The target is a DUF5655 domain-containing protein.

Target sequence: MANNKLIEDGTRSVEDFLVGKSAHTLMLLEYFVAEFKKLGTDVILHPAKTMIGVSNSHKRIAWITQFGKSFIHVVFPLKKLYPDNTCFIKMAQVPGDDNQFNHHFRMNLKEDLNDEVLAFMQLAYREEVQ

Starting minibinder sequence: QPSEEEFFEVLRKLDLPEDDRQEMSFAIELYADAEEGEFSGAKSLEEILSAGPEDLDEGDRQYKWYFQMVEELIALAEQ

In silico complex, binder last:
């Protein structure tokens, strides 16, 4: 039985994700990545099949999961839930996973990447592998 | 019809590489948001799934790909 339909064929480049996106969305992406790279020079983008992973030298620290008409959507897959915040529009434990809590950041404007978000980006950057 | 919990149960049965598993996990969350009317796109889940690709811009085609991927995951799990 062929089960390969769930595994989409094709490695994409970062440039592939940029095709057809608005200038505003591209500006948000550029700004987000630039600010993340200031936290660590080892921060790089990994284009996956449908999304862009963000990594440091040790692990994936964030995922850019949507490139909307006027926004980007970012998930921080943290090992703990951080409910005391004003910056995440959704937080959820992955069902059946005691060690993954997805924190959802929707960036519509450069100003949405404020000091609170920068602190969570730093937290994700420094989070231990195990 | 499947709930988010049912999608994750199916996902746990598959032995996917870590990046594939993560990407699929995010797609399940996105699909669930779309079903509840919390999807931020201009078109609804039903509109995206039913439209031909020539009727969608690139962003909406990406959403269509995610939603179809989730539906195929469920179909495979029902075998």
């Amino acid at each position: 039985m062929a089960n390969n339909k769930l595994i989409e064929d094709g490695t994409r480049s970062v440039e592939d994700f940029l095709v057809g996106k608005s200038a505003h969305t591209l500006m948000l992406l550029e700004y987000f990545v630039a600010e993340f790279k200031k936290l660590g020079t080892d921060v790089i983008l990994h284009p996956a099949k449908t999304m862009i992973g963000v990594s440091n030298s040790h692990k994936r620290i964030a995922w850019i999961t949507q490139f909307g008409k006027s926004f980007i959507h970012v998930v921080f897959p943290l090992k703990k839930l951080y409910p005391d915040n004003t910056c995440f529009i959704k937080m959820a434990q992955v069902p059946g996973d005691d060690n993954q809590f997805n924190h959802h950041f929707r960036m519509n404007l450069k100003e949405d990447l404020n000091d609170e978000v920068l602190a969570f980006m730093q937290l994700a950057y420094r989070e231990e592998v195990q | 019809q499947p709930s988010e919990e049912e999608f994750f149960e199916v996902l746990r049965k598959l032995d996917l590489p870590e990046d594939d598993r993560q990407e699929m996990s995010f797609a399940i969350e996105l699909y669930a948001d779309a079903e509840e009317g919390e999807f931020s796109g201009a078109k609804s889940l039903e509109e995206i799934l039913s439209a031909g690709p020539e009727d969608l811009d690139e962003g909406d085609r990406q959403y269509k790909w995610y939603f179809q991927m989730v539906e195929e995951l469920i179909a495979l799990a029902e075998q």

All structures and all changes in binding described here are computational predictions, and none has been checked by experiment.

The first round swaps binder Ser25 to Arg in helix 2, where the serine has no steady target contact. The variant ranks lower than the starting design, which remains the baseline. The arginine reaches target Val94, Asp97 and Gln100, while binder Glu23 and Leu73 lose packing, so the gain may come at a cost elsewhere.

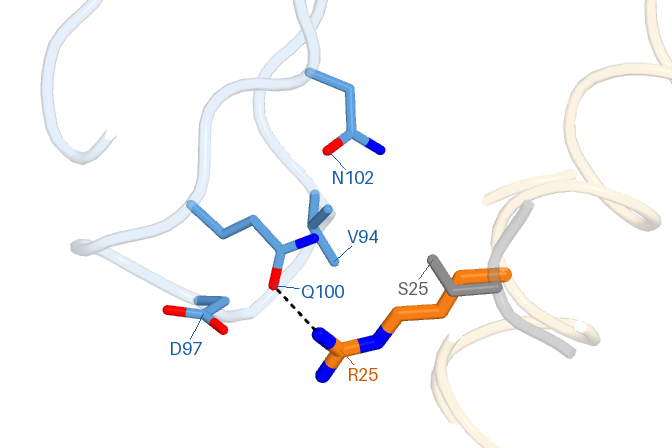
Ser25 to Arg near target Val94, Asp97 and Gln100, with the old side chain gray, the new one orange and target residues blue. Dashes in these pictures mark polar contacts in a single prediction; the text counts only contacts that most of the models share.

Binder Tyr63 to Phe, in helix 4, alters a residue that rests against and hydrogen-bonds to target Gln66. The ranking is essentially unchanged, so the baseline stays. The pose shifts and the phenylalanine finds no steady partner, suggesting that the Gln66 contact is dispensable.

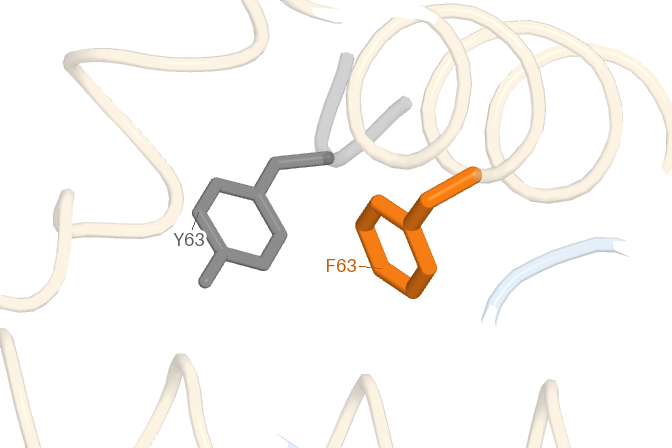
Tyr63 to Phe, with the old binder laid onto the new pose.

The next round pairs Asp19 to Asn with Asp33 to Pro in helix 2. These aspartates form salt bridges with target Arg60 and Lys90, respectively, and Asp19 also touches target Trp63. The pair ranks far lower. Both bridges disappear, although Asn19 still meets Trp63. Lost charge pairing or helix strain from proline could be responsible, and the swaps cannot be judged separately.

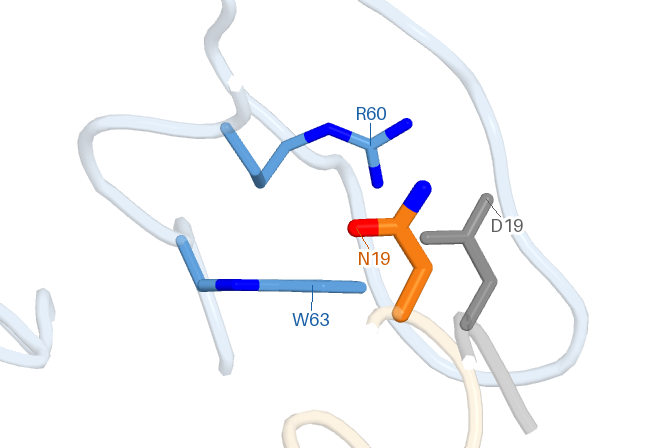
Asp19 to Asn beside target Arg60 and Trp63.

Asp19 to Ile is then combined with Leu16 to Phe, at a binder loop position that leans on target Ile7. This variant underperforms badly in silico. No reliable pose emerges, so new contacts cannot be read. Removing the charge facing target Arg60 may contribute, as may the bulkier loop residue.

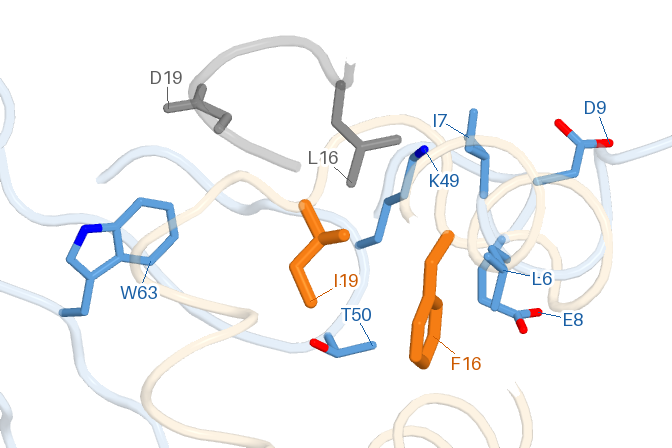
Leu16 to Phe and Asp19 to Ile, laid onto the baseline pose near target Ile7, Lys49 and Trp63.

Glu23 to Asp shortens a helix 2 residue that hydrogen-bonds to the backbone of target Lys49, Thr50 and Met51 and to the Thr50 side chain. It ranks far lower, and the binder cannot be placed with confidence. Since the charge is preserved, the likely problem is reach: aspartate is one methylene shorter.

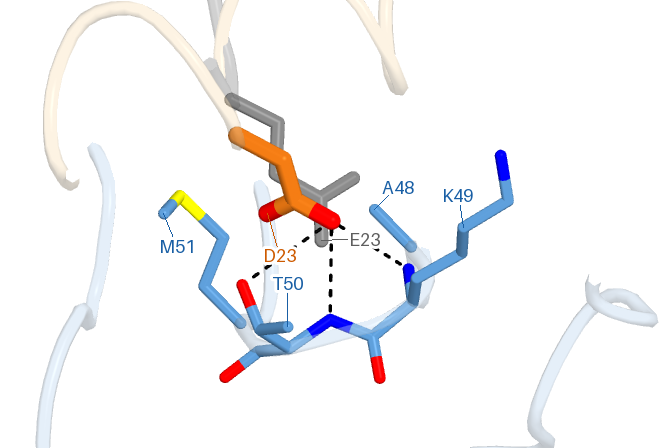
Glu23 to Asp at target Lys49, Thr50 and Met51.

Binder Phe26 to Ile replaces a helix 2 ring nestled among target Met51, Trp63, Thr65, Val75 and Asn102. The result is about level with the baseline and is not kept. In a shifted pose, isoleucine retains Met51, Trp63 and Val75, so covering this hydrophobic patch may matter more than aromaticity.

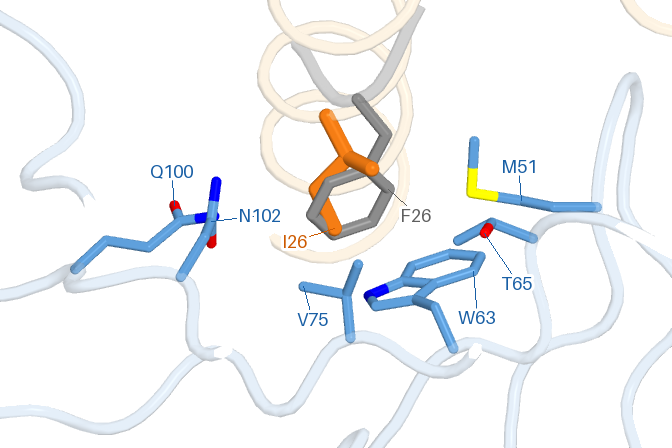
Phe26 to Ile among target Met51, Trp63 and Val75.

Binder Tyr63 to Glu revisits the contact with target Gln66. The rank hardly moves, and tyrosine stays. Glutamate preserves the hydrogen bond without the ring's packing, consistent with a tolerant position.

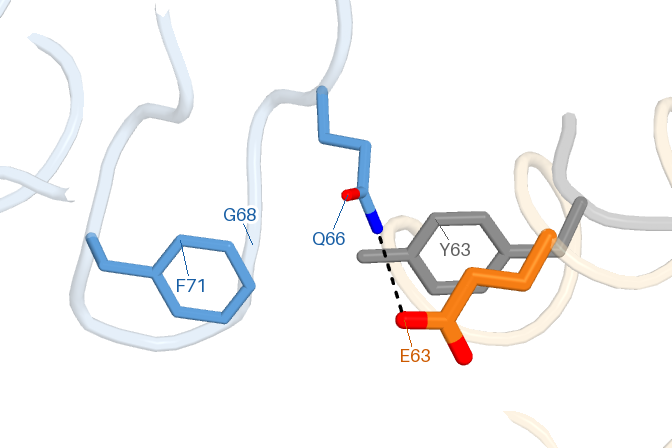
Tyr63 to Glu near target Gln66, Gly68 and Phe71.

In helix 4, binder Trp65 to Glu replaces a ring that hydrogen-bonds to target Glu8 and lies against Glu8, Lys49 and Thr50. The variant ranks far higher and becomes the baseline. The glutamate still touches Thr50 and forms a salt bridge with target Arg12. An acid probably suits this polar patch, with its two basic residues, better than a bulky indole.

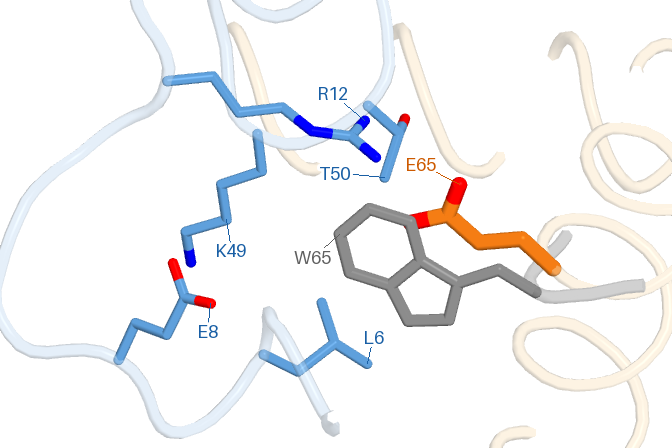
Trp65 to Glu near target Glu8, Arg12, Lys49 and Thr50.

Gln22 to Thr and Glu23 to Trp come together in helix 2. Binder Gln22 contacts target Trp63 and Gln100, while Glu23 holds the target loop around Thr50. The design ranks far lower and yields no trustworthy pose. Tryptophan cannot reproduce the carboxylate's hydrogen bonds, a plausible cause given the aspartate result, though the threonine may contribute.

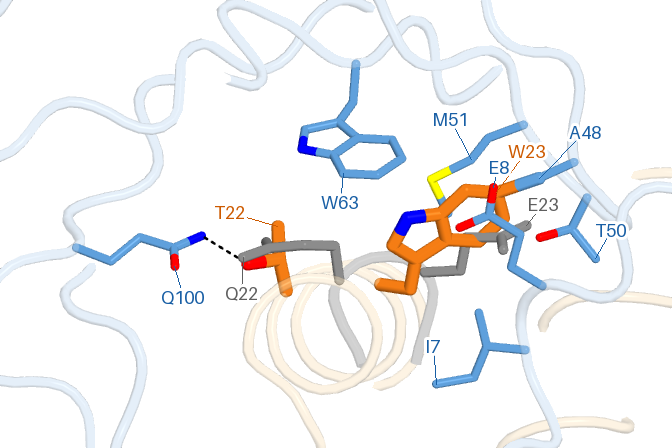
Gln22 to Thr and Glu23 to Trp near target Thr50, Met51, Trp63 and Gln100.

Binder Tyr66 to Val changes a helix 4 residue that touches target Met51 and hydrogen-bonds to the backbone of target Thr50 and Thr65. It outperforms the baseline in silico and is carried forward. Valine sits against Thr50 and Met51. Elsewhere, binder Arg21 gains a salt bridge to target Asp97, and binder Asp20 loses one to target Lys49. A compact nonpolar side chain may let the helices settle more favorably.

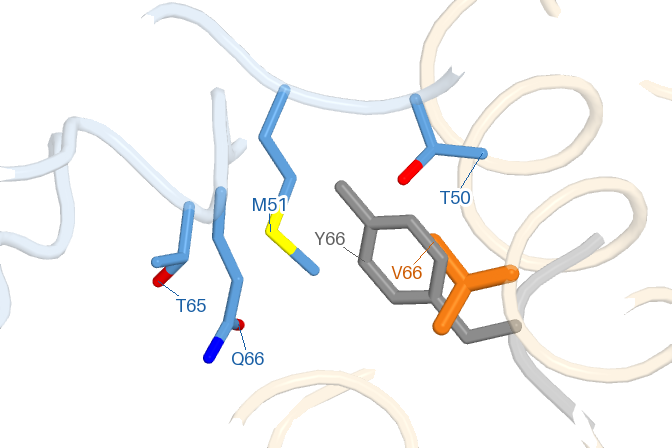
Tyr66 to Val beside target Thr50, Met51 and Thr65.

Ser25 to Arg and Tyr63 to Glu are now tried together, replacing residues that hydrogen-bond to target Gln100 and Gln66, respectively. The pair ranks about the same and is set aside. Both bonds persist, and Arg25 bridges to target Asp97 as binder Arg21 lets go of it, perhaps merely trading one salt bridge for another.

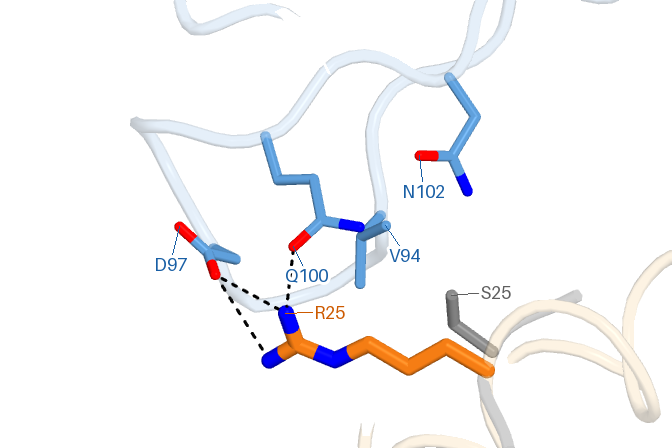
Ser25 to Arg near target Val94, Asp97 and Gln100.

Another round combines Phe7 to Leu in helix 1 with Glu58 to Ala in helix 4. Binder Phe7 has no steady target partner, whereas Glu58 lies against target Val19 and Gly20. The variant ranks higher, and both swaps enter the baseline. Ala58 meets target Gly20 and Lys21, Leu7 stays off the interface, and binder Ser40 engages target Phe71 and Arg106. Smaller side chains may improve the seating, but neither swap can be credited alone.

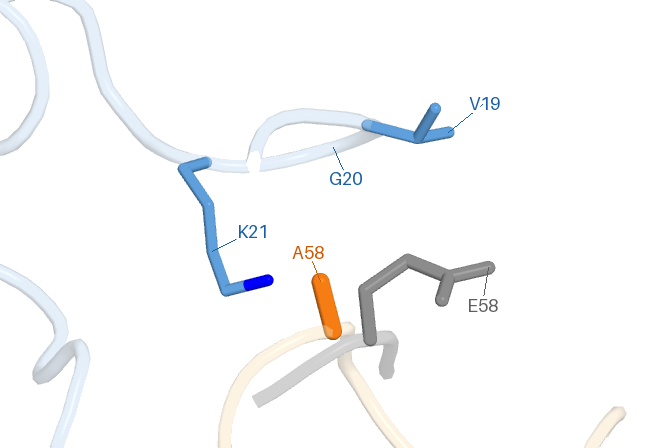
Glu58 to Ala beside target Val19, Gly20 and Lys21.

Binder Ser25 to Ile removes the hydroxyl that bonds to target Gln100. With little change in rank, the baseline stands. Isoleucine touches target Val94, but binder Arg21 loses its links to target Asp97 and Gln100, and these effects may cancel.

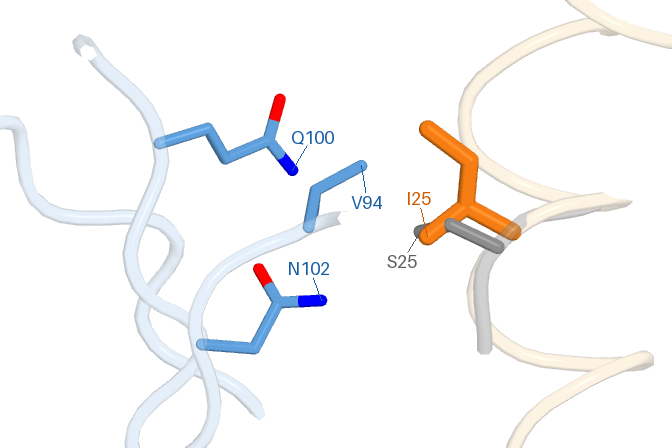
Ser25 to Ile near target Val94, Gln100 and Asn102.

Pro53 to Glu alters a binder loop residue with no lasting target contact. It ranks alongside the baseline and is not adopted. The glutamate finds no partner either, which probably explains the indifference.

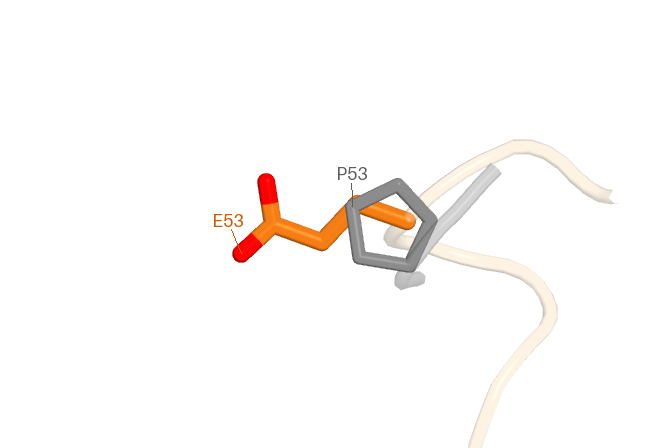
Pro53 to Glu, with no target residue close enough to draw.

Asp20 to Glu in helix 2 accompanies Leu73 to Glu in helix 4. The aspartate rests on target Ile7, and the leucine grazes target Leu6. Together the swaps underperform in silico. Neither glutamate holds a target contact, and binder Met69 also leaves Ile7. This nonpolar stretch may be a poor match for long acidic side chains, though the two effects are not separated.

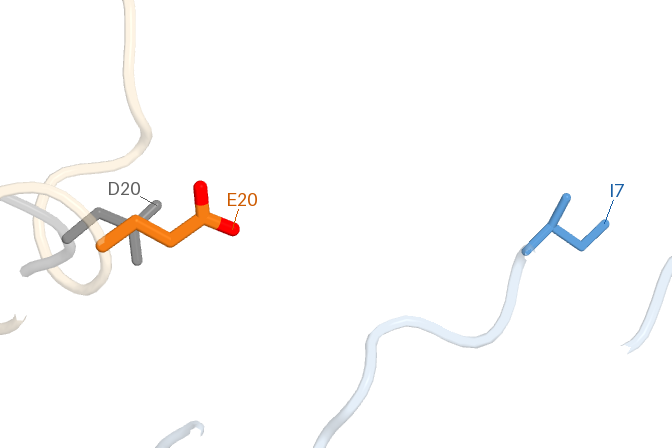
Asp20 to Glu beside target Ile7.

Binder Leu30 to His changes a helix 2 residue lying against target Gln66. The ranking holds steady, and leucine is retained. Histidine hydrogen-bonds to target Thr65 and touches target His73, gains possibly offset by contacts lost at binder Asp20, Tyr63 and Val66.

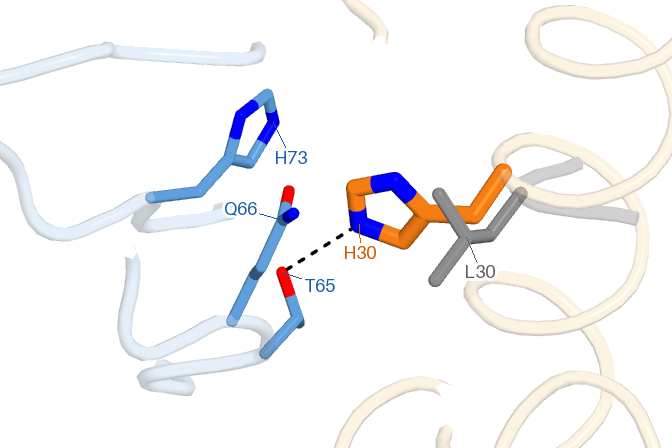
Leu30 to His near target Thr65, Gln66 and His73.

Asp15 to Tyr replaces a binder loop residue that only brushes target Ala2. The variant ranks about level, leaving the baseline in place. Tyrosine makes similarly faint contact with target Asn3, suggesting a peripheral position.

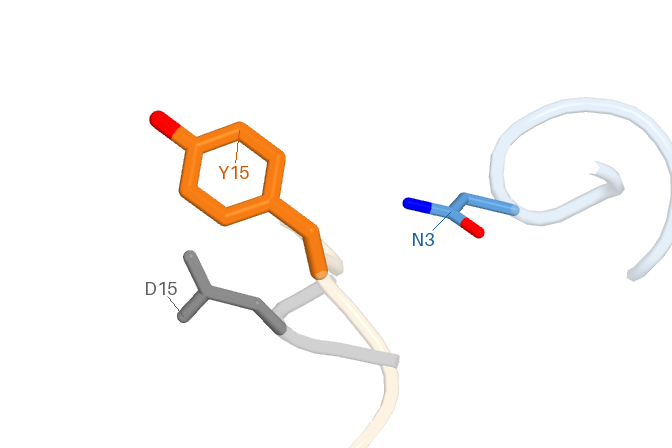
Asp15 to Tyr beside target Asn3.

The best design overall carries Phe7 to Leu, Glu58 to Ala, Trp65 to Glu and Tyr66 to Val. It ranks far higher than the start, and its interface is predicted with confidence.

Final sequence: QPSEEELFEVLRKLDLPEDDRQEMSFAIELYADAEEGEFSGAKSLEEILSAGPEDLDAGDRQYKEVFQMVEELIALAEQ

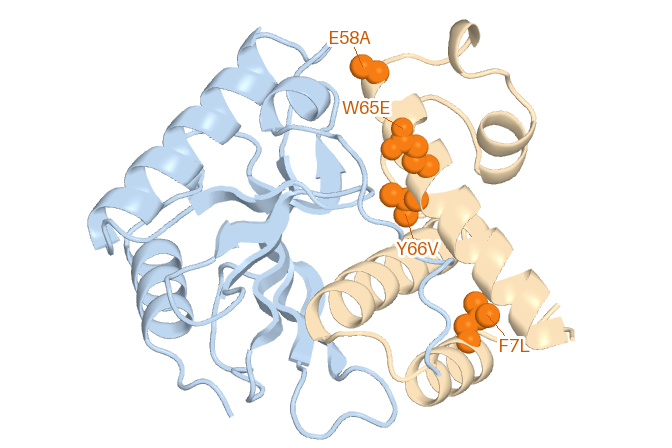
The final complex, with the target pale blue, the binder pale orange and side chains that differ from the start as orange spheres.

The predictions favor a binder that meets this target mainly through helices 2 and 4. In helix 2, they favor glutamate at position 23, long enough to hydrogen-bond to the target loop around Thr50, and a hydrophobic residue at 26, either Phe or Ile, over target Met51, Trp63 and Val75. Acids at binder positions 19 and 33, facing target Arg60 and Lys90, appear worth keeping, although they were changed only in paired swaps. In helix 4, the preference is for glutamate at 65, opposite target Arg12, and a compact nonpolar residue at 66, against target Thr50 and Met51. Binder Leu7 and Ala58 are favored as a pair.

Binder positions 15, 30, 53 and 63 tolerate the swaps tried, while larger residues at 25 add contacts without raising the rank. The predictions argue against shortening Glu23 and against the combinations that put tryptophan there, strip the charge from Asp19, introduce proline into helix 2, or place glutamates beside target Leu6 and Ile7.